The target is a YcxB-like protein domain-containing protein from the Chryseobacterium group, and the sequence used here may be just one domain of it. The site combines a helical stretch rich in aromatic and aliphatic side chains with neighbouring strands and loops.

Target sequence: MEYYFLFLATIFCLYVIYRKATEKNLTMIKSKYLQDKNREIITKYFEKNNFERYRSASNILIYNEENDFSLNPNYQTSRIILLDKDFIYMAVIKENFRLNIPVLTKHIFLKRDLKKLLN

The binder is a 69-residue minibinder with three helices, and it starts as: MSEEEIAKRFLKLAVKGVAQLMGVESEEAAELSDKYFEKLAKGGLSPEEVLEIGREYVEELEEIKKRNQ

Predicted structure:
Amino acid sequence: MEYYFLFLATIFCLYVIYRKATEKNLTMIKSKYLQDKNREIITKYFEKNNFERYRSASNILIYNEENDFSLNPNYQTSRIILLDKDFIYMAVIKENFRLNIPVLTKHIFLKRDLKKLLN
Amino acid sequence: MSEEEIAKRFLKLAVKGVAQLMGVESEEAAELSDKYFEKLAKGGLSPEEVLEIGREYVEELEEIKKRNQ
């Protein structure tokens, strides 16, 4: 039961990101590398910056902020990366999938950092 | 590339990503992920319909995983 709920929640979360894509919640970055190298670089970036790995597979990385400044899981910020060849799709989400100034700032910084590493 | 095209590519990759997170990597799973991507990309879906489609997808993936064990 808990196992299935985890994957169902993941599908629903990713669907919501898809539906809200026109609200600047989703960015595509073209990399000079291919999928495996991109995954390695992004994983090292997240680990160097002390983000907590929540879920990962070959084409998907989901990292949460460490709970050092969040006492409530509903305030957790997630950084979601999907990989396809030399393309990177990224989203930063918090709680009810609402965009707000702090989330937009985190999105902009992640985009800047990843472009620096991958372009 | 349009925002709509980027979003569709994201959804397609996301559906495949769930299968990979479940540890299901096969040609059968790839065909299943394309089928469920098409179902989710239609539009006009209520939250309840999305959850039902997602449940069906996860259940079919689990069946594939069990057969391959």

Every structure and binding outcome here is a computer prediction, not a measurement. Each round makes substitutions in the best binder so far, the incumbent, and is judged against it.

Round 1 pairs G17A in helix 1 with G54A in helix 3. G17 only grazes the target's N59 and I60, and G54 its L8 and I11. The pair is expected to improve binding and becomes the incumbent. A17 now rests on the target's I60 and A54 on its I11, although the binder's L13 and Q20 give up some contacts. Alanine adds nonpolar surface and favors a helix, but this round cannot divide the credit.

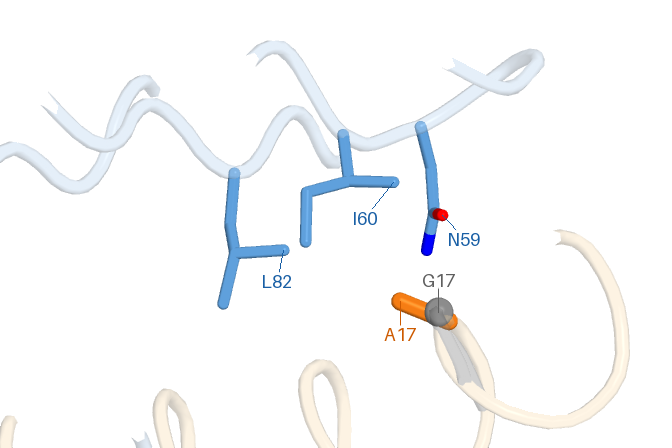
G17A beside the target's N59, I60 and L82, with the old side chain gray, the new one orange and target residues blue. The close-ups each come from a single predicted structure, whose polar contacts are dashed; the text follows the consensus of the predictions, so the two can differ.

Round 2 tries F10G and V58P. F10, in helix 1, sits among the target's L14, I17, Y18, L26, L82 and Y89, while V58, in helix 3, meets its Y4 and L8. The substitutions are predicted to reduce affinity sharply, and no reliable bound structure emerges. Either could be responsible: glycine empties a hydrophobic pocket, and proline disrupts a helix.

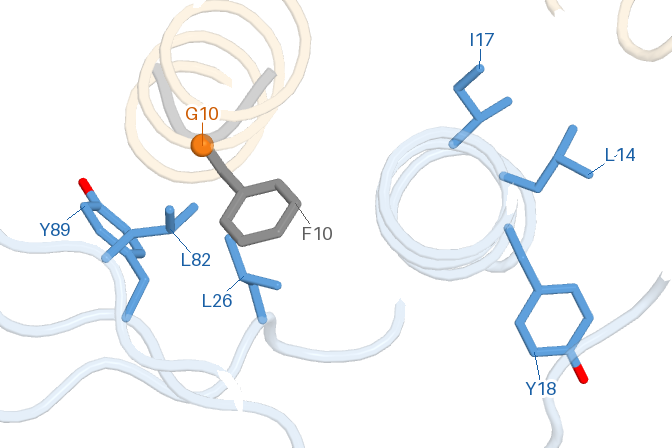
F10G with the target's L14, I17, Y18, L26, L82 and Y89.

Round 3 makes E59N in helix 3, where the glutamate brushes the target's Y4. The prediction is that E59N is likely a wash, so it is not kept. The asparagine lies against Y4 and hydrogen-bonds to it, a reminder that a new hydrogen bond need not bring a net gain.

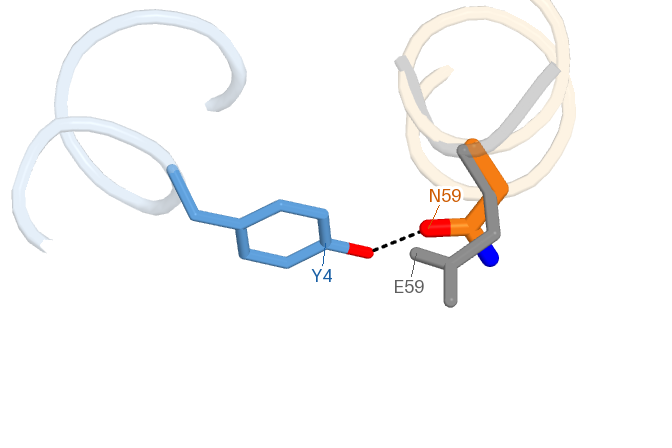
E59N next to the target's Y4.

Round 4 combines L21Q and A41Q. L21, in helix 1, lies against the target's S56, A57 and I60, and A41, in helix 2, skims its Y18. With this variant, binding is expected to fall far below the incumbent's, and the binder finds no convincing placement. Glutamine may be too polar for position 21 or too large for position 41.

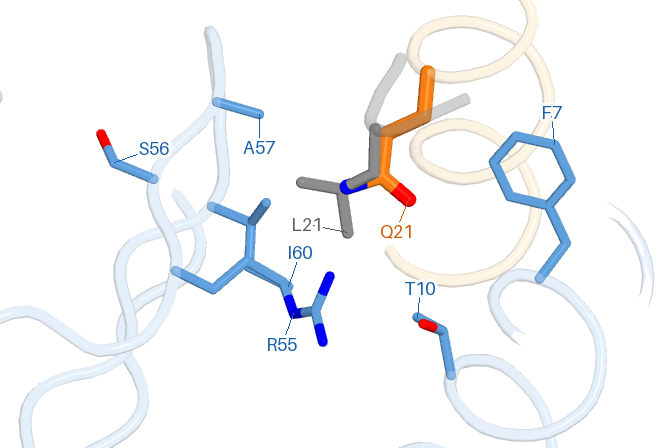
L21Q among the target's F7, T10, R55, S56, A57 and I60.

Round 5 brings R9E and A54T. R9, in helix 1, leans on the target's Y89, and A54 on its I11. Together they are expected to weaken binding greatly, leaving no trustworthy complex to inspect. The charge reversal may spoil the contact with the tyrosine ring, or branched threonine may fit poorly in helix 3.

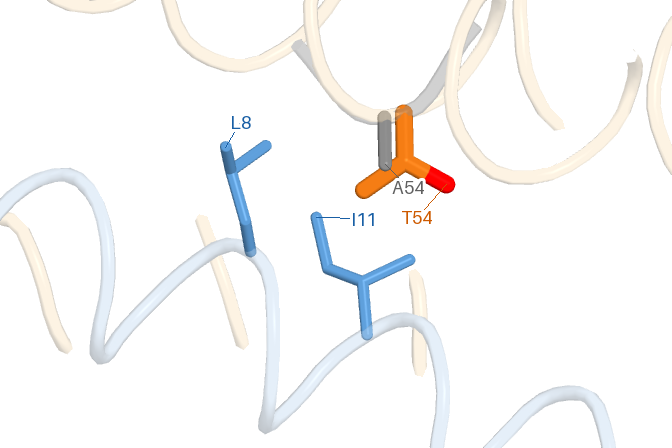
A54T near the target's L8 and I11.

Round 6 tests A14V alone, at a helix 1 alanine that touches the target's L14. The substitution is predicted to reduce affinity severely, with no dependable binding mode. Valine is only modestly larger, so the helix probably passes too close to the target here to admit a branched side chain.

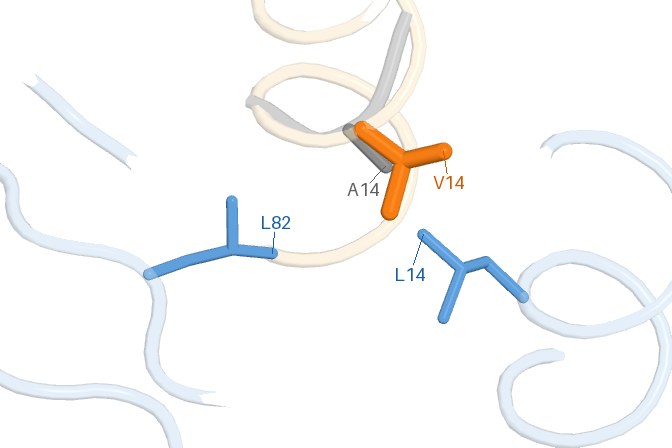
A14V facing the target's L14 and L82.

Round 7 couples A7G in helix 1 with A41S in helix 2. A7 presses on the target's Y18, which A41 only just reaches. The pair is likely an improvement in predicted binding, and both are carried forward. G7 makes glancing contact with the target's Y18, A21 and L26, and S41 stays at the fringe of Y18. These light contacts do not explain the gain, and neither substitution is tested alone.

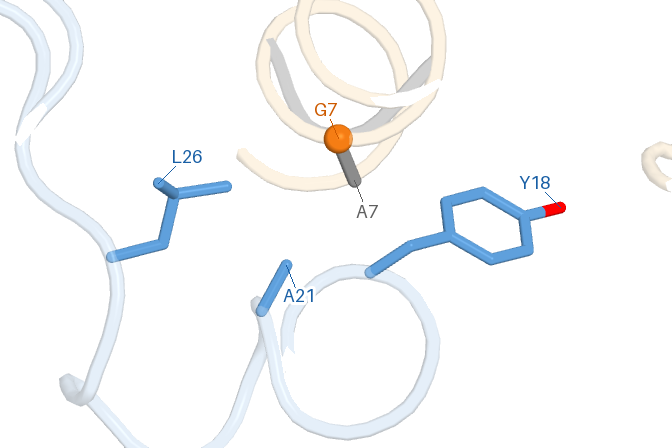
A7G with the target's Y18, A21 and L26.

Round 8 makes A14G, removing the methyl group that meets the target's L14. Binding is expected to increase relative to the incumbent, and the variant takes its place. G14 is only lightly in touch with the target's L14 and L82. Elsewhere, the binder's S41 gains a backbone hydrogen bond to Y18 and its L45 meets Y15, while its F10 loses Y18. With valine much worse than alanine and glycine better, less bulk probably lets the binder settle more comfortably.

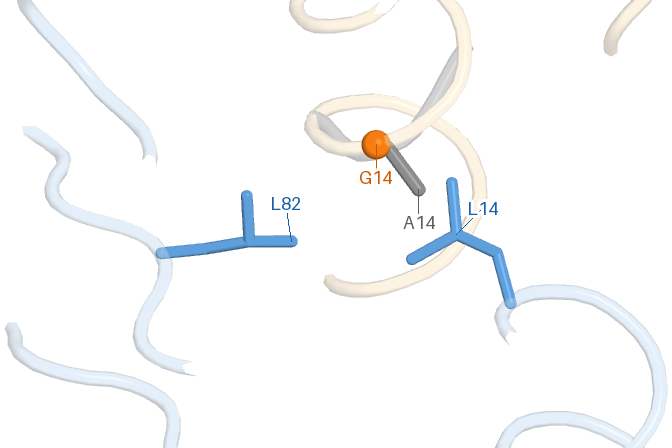
A14G facing the target's L14 and L82.

Round 9 reverses an earlier change with A17G, at the alanine resting on the target's I60. A17G is expected to leave binding about as it is, so alanine stays. Glycine merely grazes the target's N59 and I60, but the binder's L13 regains L82 and its Q20 regains N59. The trade looks even, hinting that G54A mattered more in round 1, though the surrounding design has since changed.

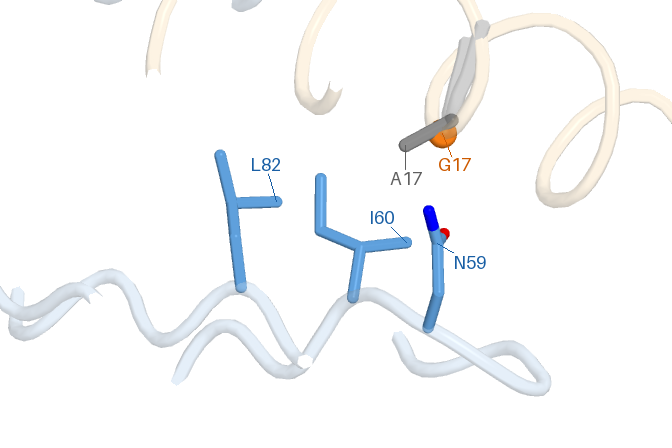
A17G beside the target's N59, I60 and L82.

Round 10 introduces E3W and M22F, both in helix 1. E3 contacts the target's T22, and M22 its F7. The substitutions are predicted to cut affinity heavily, and the complex can no longer be modelled with confidence. Both replace a flexible side chain with a rigid aromatic one, and either may be hard to accommodate.

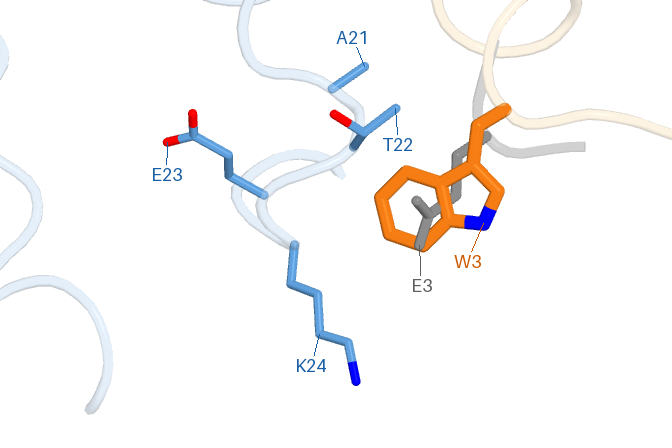
E3W, laid onto the earlier design's pose, with the target's A21, T22, E23 and K24.

Round 11 joins I6L with S41A. I6, in helix 1, touches the target's L26, M28 and Y89, and S41 has its backbone hydrogen bond to Y18. This is likely an improvement, by the prediction, and it becomes the incumbent. L6 keeps L26 and Y89 but lets go of M28, and the binder's E3 gains a hydrogen bond to the backbone of the target's E23. A41 retains the bond to Y18, so that bond does not need serine. Both new residues suit a helix better, and either may contribute.

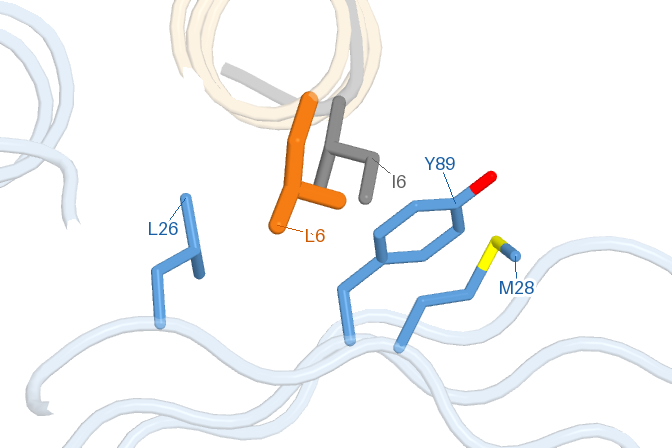
I6L with the target's L26, M28 and Y89.

Round 12 tries K8W and L13K in helix 1. K8 lies along the target's Y18, and L13 against its D84 and Y89. Binding of this variant is expected to drop well below the incumbent's, with no credible bound arrangement. Lysine might seem a good partner for D84, but it would put a charge where leucine covers Y89. The bulky tryptophan could equally be at fault.

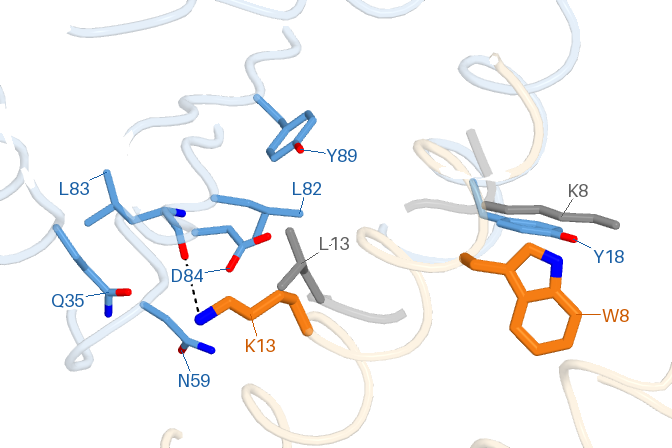
L13K and K8W with target residues including Y18, L82, D84 and Y89.

Round 13 applies A17G to the updated incumbent, in which A17 still sits on the target's I60. It is expected to leave binding essentially unchanged and is not adopted. Glycine again makes only faint contact with N59 and I60, while the binder's F10, L13 and V18 pick up the target's A91, L82 and F7, respectively. Small adjustments elsewhere seem to offset the missing methyl.

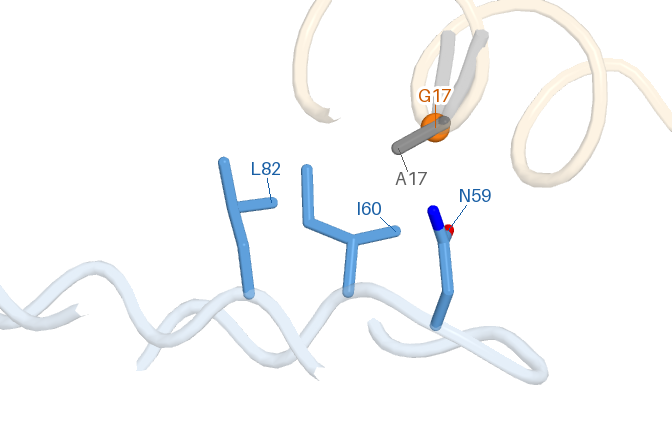
A17G with the target's N59, I60 and L82.

Round 14 makes E38Q and L51M. E38, in helix 2, has no lasting contact with the target, while L51, in helix 3, meets its F12. The substitutions are predicted to be neutral for affinity, and the incumbent stands. Q38 also stays clear of the target, and M51 reaches L8 as well as F12. Methionine plausibly does much the same hydrophobic job as leucine.

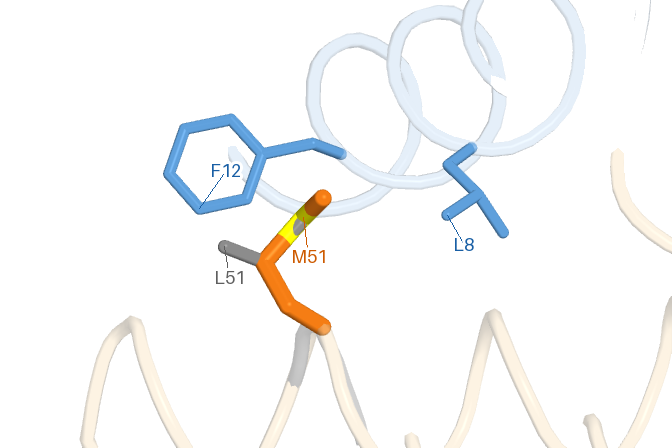
L51M with the target's L8 and F12.

Round 15 tests M1P at the binder's N-terminus, where methionine touches the target's M28. M1P is likely a wash in computed binding and is set aside. Proline keeps that contact. The binder's F10 gains the target's A91 and its L21 gains F7, while its Q20 loses a hydrogen bond to S58. Proline is probably tolerated because this position lies ahead of the helix.

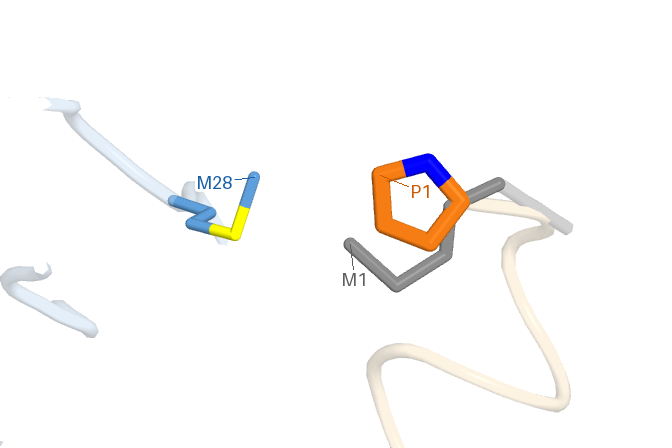
M1P next to the target's M28.

Round 16 makes L6V, at the leucine that lies on the target's L26 and Y89. Binding is expected to decrease relative to the incumbent, so leucine remains. Valine touches both and also M28, and the binder's Q20 gains a hydrogen bond to the backbone of N59, but its E3 loses the bond to E23. Valine, like the original isoleucine, branches close to the backbone, which may suit this spot less well than leucine's shape.

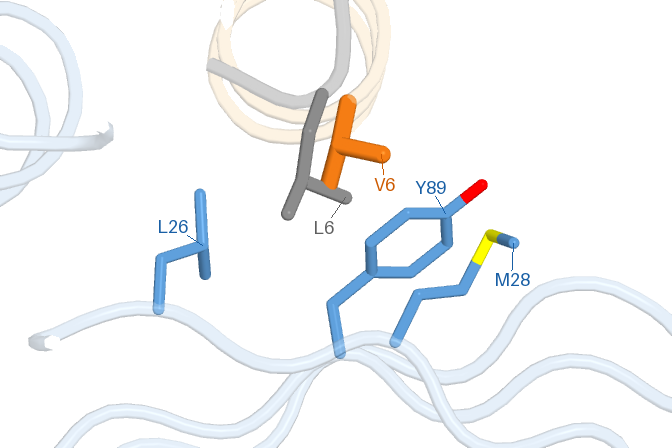
L6V with the target's L26, M28 and Y89.

Round 17 tries A54F, enlarging the helix 3 residue that meets the target's I11. A54F is expected to weaken binding and is dropped. The ring spans the target's I11, F12 and Y15, and the binder's L11 and L21 gain Y15 and F7, respectively. However, its K8 loses Y18, its L11 loses L14, and its A41 loses the hydrogen bond to Y18. The ring seems to win local contact by shifting the rest of the binder.

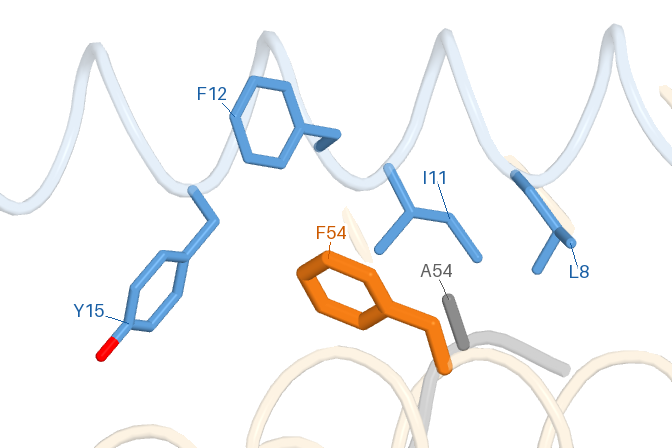
A54F with the target's L8, I11, F12 and Y15.

Round 18 combines F10E and V50M. F10 nestles among the target's L14, I17, L26 and L82, and V50, in helix 3, contacts its F12 and Y15. The substitutions are predicted to reduce affinity drastically, and no well-defined complex results. Burying a charge among hydrophobic side chains is the likelier cause, though crowding by methionine cannot be excluded.

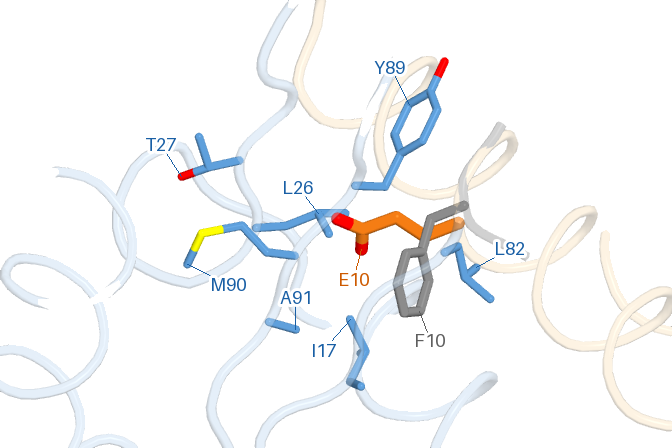
F10E, laid onto the earlier design's pose, with target residues including I17, L26, L82 and Y89.

The best design overall is the one from round 11. It carries I6L, A7G, A14G, G17A and G54A, with position 41 back at alanine. Its interface is modelled with confidence, and it is predicted to bind far better than the starting design.

Final sequence: MSEEELGKRFLKLGVKAVAQLMGVESEEAAELSDKYFEKLAKGGLSPEEVLEIAREYVEELEEIKKRNQ

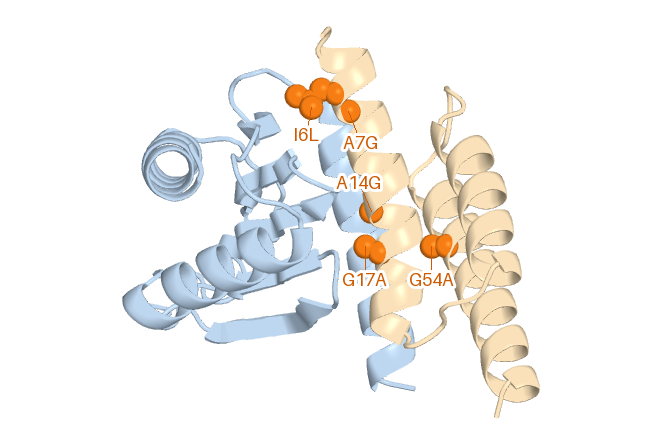
The whole final complex, with the target pale blue, the binder pale orange and side chains that differ from the start as orange spheres.

The predictions favor a close, largely hydrophobic fit led by the binder's helix 1. F10 fills the pocket formed by the target's L14, I17, L26 and L82. L6, R9 and L13 gather around the target's Y89, and L21 covers its R55 to A57 and I60. Helix 3 lays V50, L51, A54, Y57 and V58 along the target's helical face from Y4 to Y15. Hydrogen bonds link the binder's E3, Q20, A41 and E59 to the target's E23, S58, Y18 and Y4, respectively.

The clearest predicted preferences are glycine at binder position 14, leucine over valine at 6, and alanine over phenylalanine at 54. Position 17 takes alanine or glycine, and glycine at 7 is favored at least as part of a paired change. Positions 1, 38, 51 and 59 accept the alternatives tried, without benefit.

The predictions argue against adding bulk at 14 or 54. They also suggest keeping polar or charged residues out of 10, 13 and 21, large aromatics out of 3, 8 and 22, and proline out of helix 3, though that evidence comes only from paired substitutions. On this target, they favor side chains that fit the available space over those that simply touch more of it.